Side-chain swaps in a nanobody designed against a HicB-like antitoxin

The target, a HicB-like antitoxin domain-containing protein: MEFTAVYIEVPEGFIAFVEELPGVNTQGETLQEARENLQEATAMVLEANRELAEQSLAGKTVVKEQFVPVP

The starting nanobody: QVQLQQSGGGLVQAGGSLRLSCAASGRISSIYIIGWFRQAPGKEREFVGGIVWEISVTTYADSVRGRFTISRDDAKATVYLQMNSLKPEDTAVYYCATLQRIRFPGIPILRLIWGQGTQVTVSS

In silico complex, binder last:
Amino acid sequence: MEFTAVYIEVPEGFIAFVEELPGVNTQGETLQEARENLQEATAMVLEANRELAEQSLAGKTVVKEQFVPVP
Amino acid sequence: QVQLQQSGGGLVQAGGSLRLSCAASGRISSIYIIGWFRQAPGKEREFVGGIVWEISVTTYADSVRGRFTISRDDAKATVYLQMNSLKPEDTAVYYCATLQRIRFPGIPILRLIWGQGTQVTVSS
């Protein structure tokens, strides 16, 4: 599954977000800055979300598998 | 406004330990996540670990899990990266960064703020 970065021009520069990932967003003064910031923001948010999910699994019997959605 | 001031770092022998500090100032209540990144010469910047500020949940990249620990001091608004069992491949400039919740009309947005960076060198 591929993700879609969206950049919206605003008076202060650009707002950036990943369309498929609620809560993954950032901003930049230029398009290039917003693009770069989105990479780091994505890493920070997704890794935090993964850890929060893992903590909810403590003490449970679980099955995990890699998931690649089919178009 | 949130500003990040880093301290710590330096030269250490393989197997040794260092502690990095990232002191936040300004609108601390707006902090969502504080994270650590590192960049070795000629390589892309990589995520090391982070802490979700409000609930103190920490996460780590696989390459440092079990060796690095993130902790915080609420009174000083400071996050620490304790680096143990250091290896030469941990040599990099380390950056703390924060995602700050800021307000735009109608939509909350996350602002990325960087610390100034600090060099960590691990000799063999």
């Amino acid at each position: 599954m591929e993700f879609t970065a969206v950049y919206i021009e605003v008076p202060e520069g650009f707002i950036a977000f990943v369309e498929e990932l609620p809560g993954v967003n950032t901003q930049g003064e230029t398009l290039q800055e917003a693009r770069e910031n989105l990479q780091e923001a994505t890493a920070m948010v997704l890794e935090a979300n993964r850890e929060l999910a893992e903590q909810s699994l403590a003490g449970k019997t679980v099955v995990k598998e890699q998931f690649v959605p089919v178009p | 406004q949130v500003q990040l001031q880093q301290s710590g770092g330096g030269l250490v022998q393989a197997g040794g330990s260092l502690r990095l500090s990232c002191a936040a100032s300004g609108r601390i209540s707006s902090i969502y996540i504080i994270g650590w990144f590192r960049q070795a010469p000629g390589k892309e910047r990589e995520f090391v670990g982070g802490i979700v500020w409000e609930i103190s949940v920490t996460t780590y990249a696989d390459s440092v899990r079990g060796r690095f620990t993130i902790s915080r001091d609420d009174a000083k608004a400071t996050v620490y990266l304790q680096m143990n069992s250091l290896k030469p491949e941990d040599t990099a400039v380390y950056y703390c960064a924060t995602l700050q919740r800021i307000r735009f009309p109608g939509i909350p947005i996350l602002r990325l703020i960087w610390g100034q960076g600090t060099q960590v060198t691990v000799s063999s």

The site has a helical part, running from target N37 to Q55 around the nonpolar A41, M44 and V45, and a strand part that includes target I15 and N25 to Q27. The binder's framework, CDR1 and CDR2 cover the helical part, while CDR3 spans both. Numbering is sequential along each chain and follows no antibody scheme. All structures and outcomes are model predictions, and experiments might show something different. Every swap is made in the binder, on the current lead, which at first is the starting nanobody.

The first mutant is I102K, in CDR3, where the isoleucine only grazes target Q27. It is likely a setback. The model cannot place the mutant on the target with confidence, and so light a contact does not explain why.

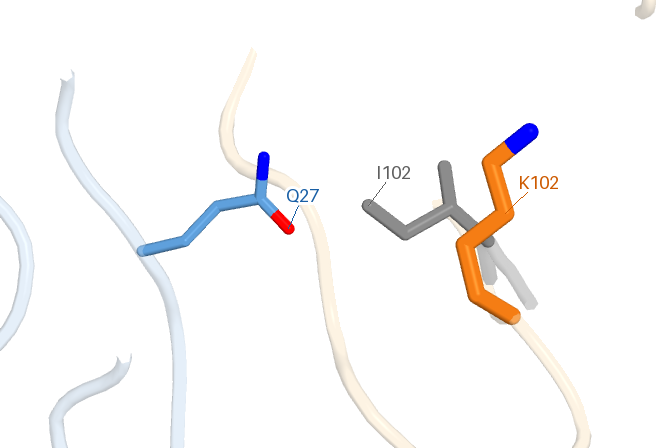
Binder swap I102K near target Q27, with the old side chain in gray, the new one in orange and the target in blue. Here and below, any dashes link polar atoms that lie close in one sampled model; the text goes by what most predictions agree on, which may be fewer bonds.

I109N+L110N alters neighboring CDR3 residues. I109 rests on target I15 and T26, while L110 lies against target N25 and hydrogen bonds through its backbone to N25 and T26. Benchmarked against the current lead, the mutant ranks lower for predicted binding. No reliable complex emerges. Asparagine can make the same backbone bonds, so lost nonpolar packing is a plausible cause, though either swap could be responsible.

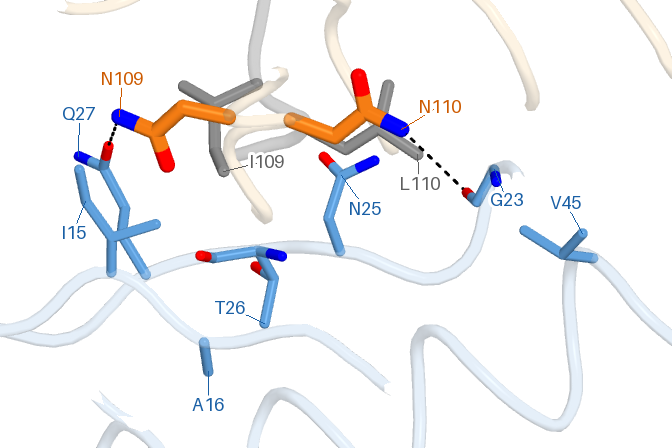
I109N+L110N with target I15, N25, T26 and Q27.

I55T+L112K changes a CDR2 residue that brushes target L52 and a CDR3 residue that leans on target N37. The pair is predicted to reduce affinity, and its placement is uncertain. Lysine may be hard to accommodate against the helix, but its effect cannot be separated from that of I55T.

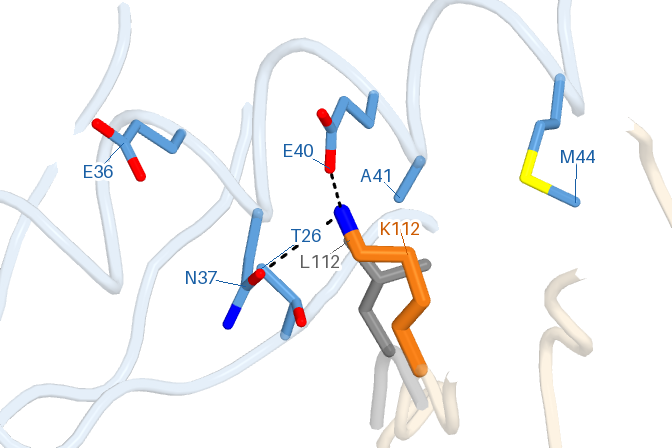
L112K with target N37, E40, A41 and M44.

In I33L+F104T+I109P, the original I33 of CDR1 covers target M44 and V45, and both F104 and I109 touch target I15. Against the current lead, the prediction is weaker binding. The model settles on no clear arrangement. Threonine gives up an aromatic ring and proline restricts the backbone, so the loop may fit the strands less well.

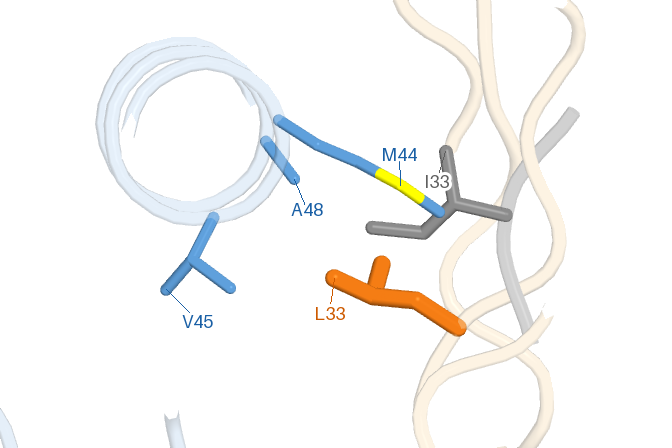
I33L with target M44, V45 and A48.

T98V+L99I+L112D lies wholly in CDR3. T98 skims target M44, L99 sits on target A41 and M44, and L112 meets target N37. The model says these swaps weaken the interface, and it gives no dependable geometry. Aspartate would bring a negative charge near target E40, although the branched isoleucine at 99 could also fit poorly.

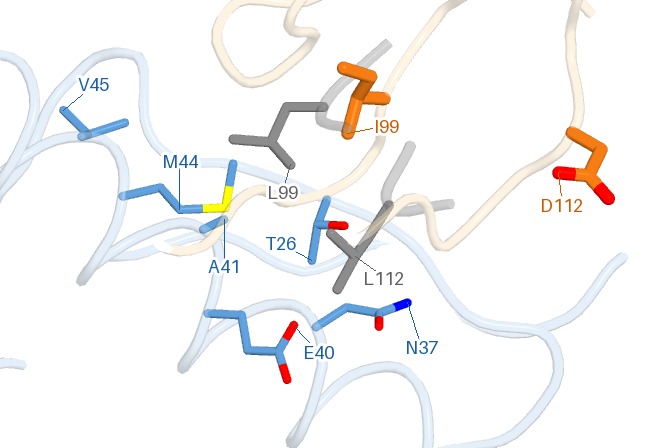
L99I+L112D with target N37, E40, A41 and M44.

I55E+L99W+L110K replaces the residues that meet target L52, the target's A41 and M44, and its N25 and T26, respectively. The computed consequence for complex formation is a loss. With no trustworthy structure, one can only suggest that tryptophan crowds the helix or that the new charges are costly to bury.

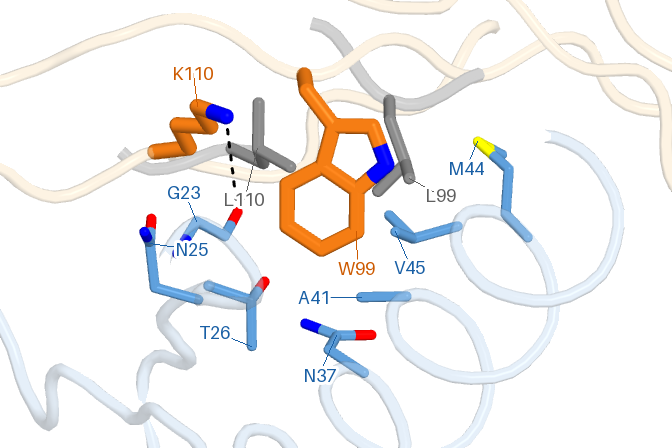
L99W+L110K with target N25, T26, A41 and M44.

E54D+F104W+I109G combines a CDR2 position that has no steady contact with the CDR3 pair resting on target I15. It is likely a step backward, and the binding mode is again unresolved. Glycine removes a packing side chain and loosens the loop, which might suffice whether or not the larger ring fits.

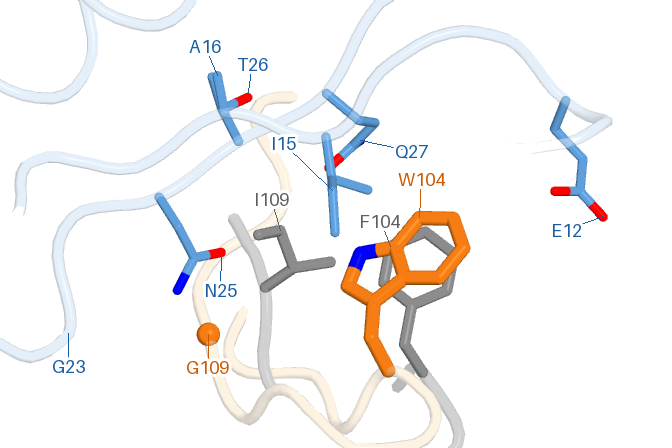
F104W+I109G with target E12, I15, T26 and Q27.

T58R changes a CDR2 threonine that only just reaches target E51. Benchmarked against the current lead, it ranks about equally for predicted binding. The arginine is just as peripheral and forms no salt bridge with E51, which probably explains the indifference. None of the swaps so far is kept.

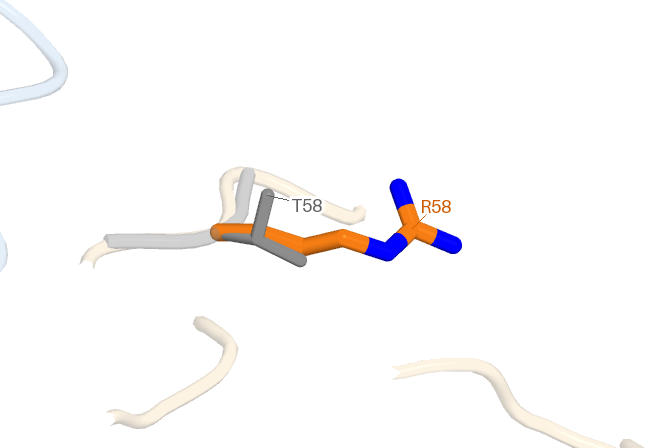
T58R, with no target residue close enough to be drawn.

T59L+I109V touches both parts of the site. T59 in CDR2 hydrogen bonds to the backbone of target E47 and lies against E47 and E51, while I109 rests on target I15 and T26. The pair is predicted to enhance affinity greatly and becomes the current lead. L59 gives up the hydrogen bond but adds target A48 to its packing, and V109 now meets target I15 and Q27. Binder F104 spreads onto target V10, E12 and G13, while binder I33 loses target V45. Leucine may suit the surface formed by alanine and the glutamates' carbon stems, and valine may let CDR3 settle more closely, but neither swap is tested alone.

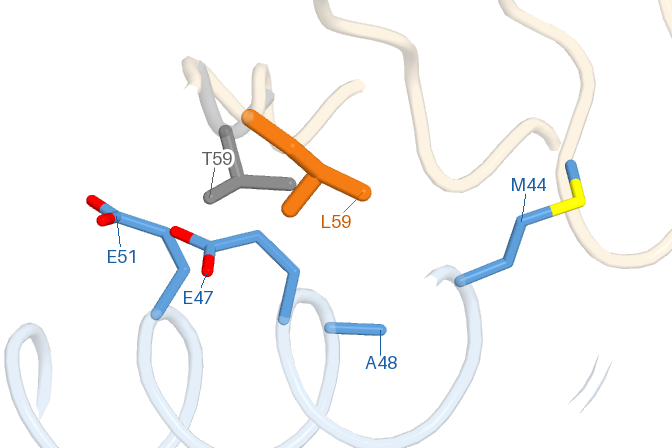
T59L with target M44, E47, A48 and E51.

In V57L+T58P+L110F, the original V57 packs against target E51, L52 and Q55, T58 grazes target E51, and L110 holds the target strand at N25 and T26. Against the current lead, the prediction is stronger binding, and all three swaps are carried forward. L57 keeps the same partners and P58 stays peripheral. F110 retains the backbone bonds, while its side chain packs against target V45 instead of N25. The ring may help by bridging strand and helix, though fuller packing at 57 or a stiffer CDR2 could also contribute.

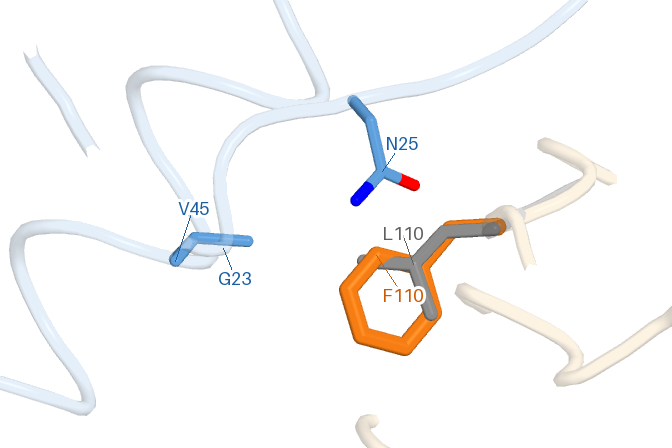
L110F with target G23, N25 and V45.

L112Q replaces a leucine that now lies against target N37 and E40. The model says it leaves the interface about as strong, and the lead keeps leucine. Q112 still packs on N37 and hydrogen bonds to target T26, E40 and the backbone of N37. Nearby contacts shift, with binder F110 losing target V45. The new bonds may only repay the cost of taking an amide out of water.

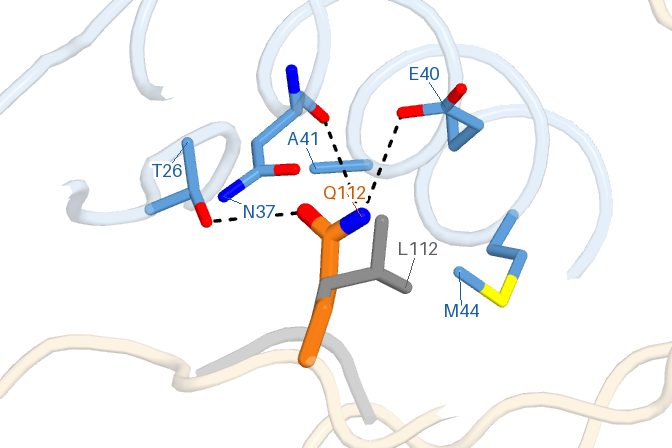
L112Q with target T26, N37 and E40.

P105A changes a CDR3 proline that rests on target V10. The computed consequence for complex formation is a gain, and this mutant becomes the current lead. A105 keeps the V10 contact, and binder V109 picks up target T26. Removing the proline ring may let the loop relax against the strands, although the small change in contacts leaves this uncertain.

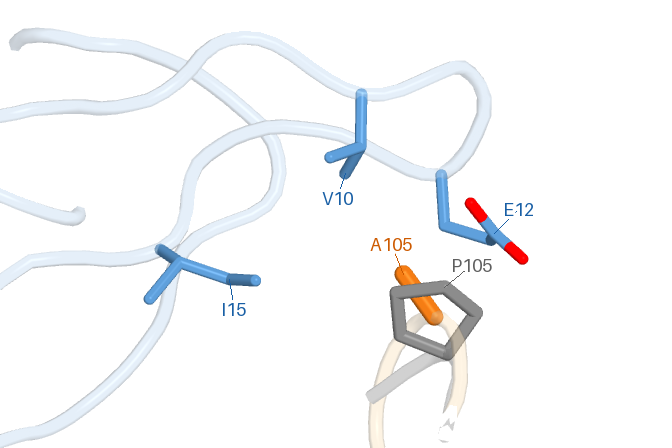
P105A with target V10, E12 and I15.

V109S replaces the valine that packs against target T26 and Q27. It is likely a major setback. S109 hydrogen bonds to target Q27 and the backbone of N25, but its packing disappears, and binder I102 and F104 lose target Q27 and G13, respectively. The polar bonds apparently cannot replace the nonpolar fit that seats the loop.

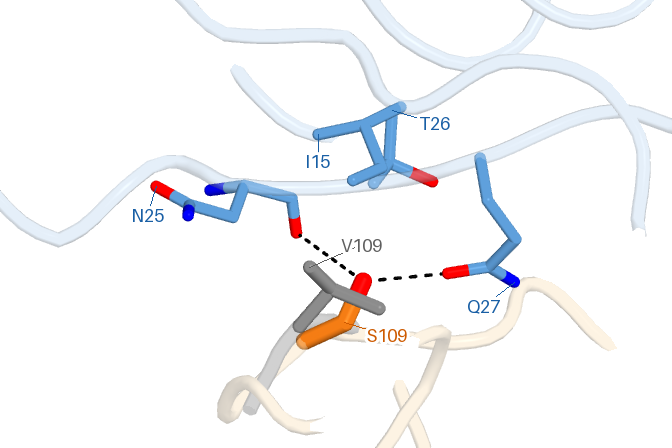
V109S with target I15, N25, T26 and Q27.

In L57G+A97T+F104N, the original L57 covers target E51, L52 and Q55, and A97 grazes target M44. F104 lies across target V10, E12 through I15, and Q27. Benchmarked against the current lead, the mutant ranks far lower for predicted binding. G57 merely brushes Q55, T97 remains marginal, and N104 keeps only packing on I15 and a hydrogen bond to Q27. Salt bridges present in the lead, from binder D62 to target R50 and from binder R65 to target E47, also vanish. Stripping packing from both ends of the site is the probable cause, though the shares cannot be assigned.

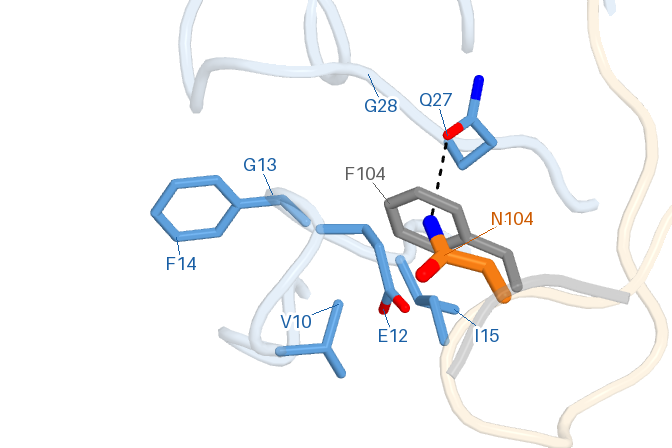
F104N with target V10, E12, G13, F14, I15 and Q27.

V109H puts a polar ring in place of the valine on target T26 and Q27. Compared with the current lead, it is predicted to reduce affinity sharply. H109 packs against target I15 and N25 and hydrogen bonds to Q27, and binder P108 and F110 add backbone bonds to the strand. Yet binder I102 and F104 lose the same contacts as with serine. Since a smaller and a larger polar residue both fare badly, position 109 seems to need a compact nonpolar one.

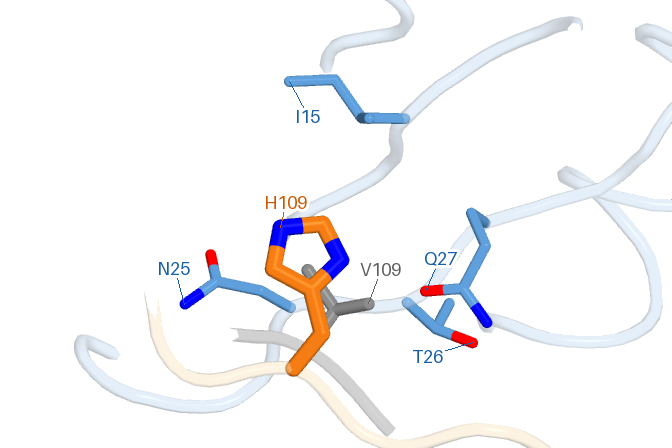
V109H with target I15, N25, T26 and Q27.

L57Y+L99N+I107Y alters the leucine on target E51, L52 and Q55, the leucine on target A41 and M44, and a CDR3 isoleucine on target I15. Against the current lead, the prediction is much weaker binding. No credible complex is found. The tyrosines may be too bulky, or asparagine too polar for the patch around M44.

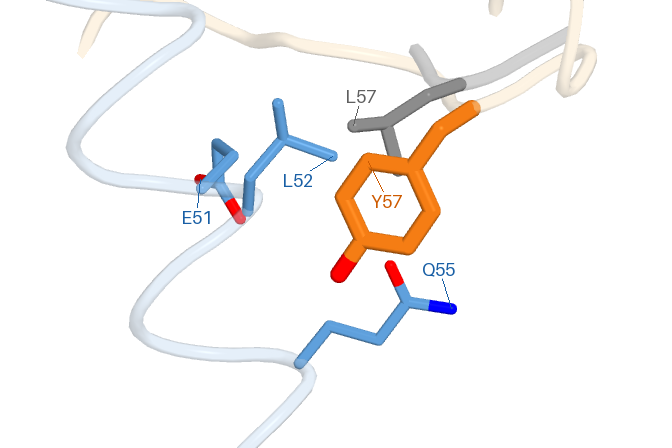
L57Y with target E51, L52 and Q55.

The best design overall therefore carries V57L+T58P+T59L+P105A+I109V+L110F. It is predicted to bind far better than the starting nanobody, and its interface is modelled with confidence.

Its sequence: QVQLQQSGGGLVQAGGSLRLSCAASGRISSIYIIGWFRQAPGKEREFVGGIVWEISLPLYADSVRGRFTISRDDAKATVYLQMNSLKPEDTAVYYCATLQRIRFAGIPVFRLIWGQGTQVTVSS

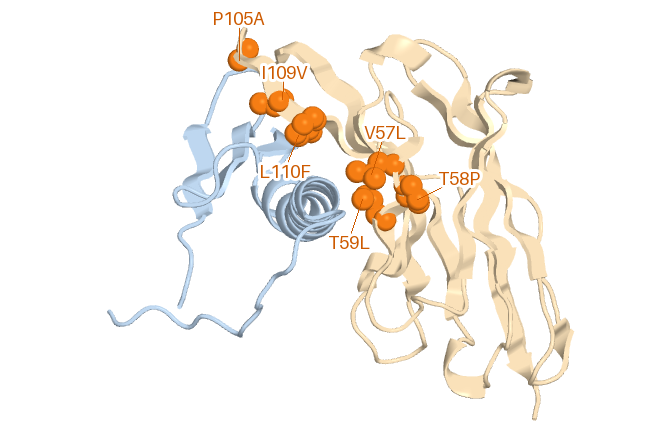
The whole final complex, with the target in pale blue, the binder in pale orange and the side chains that differ from the start as orange spheres.

The predictions favor a binder that lays well-fitted nonpolar side chains over both parts of this site. On the helix, binder I33, F37, F47 and L99 surround target M44, and leucines at 57 and 59 cover the stretch from target E47 to Q55. Binder R45, D62 and R65 add salt bridges to target E40, R50 and E47, respectively, although these binder positions are never varied. On the strands, the favored combination is phenylalanine at 104, alanine rather than proline at 105, valine at 109, and phenylalanine at 110, which reaches target V45 while its backbone bonds to target N25 and T26. Position 58 tolerates varied side chains, and 112 accepts glutamine as well as leucine.

The clearest things to avoid, since they are tested singly, are serine or histidine at 109 and lysine at 102. Mutants that replace L99 or F104, put glycine or tyrosine at 57, or place a charge at 110 or 112 also rank lower, but always alongside other swaps. Across the series, the model does not reward hydrogen bonds that come at the expense of nonpolar packing.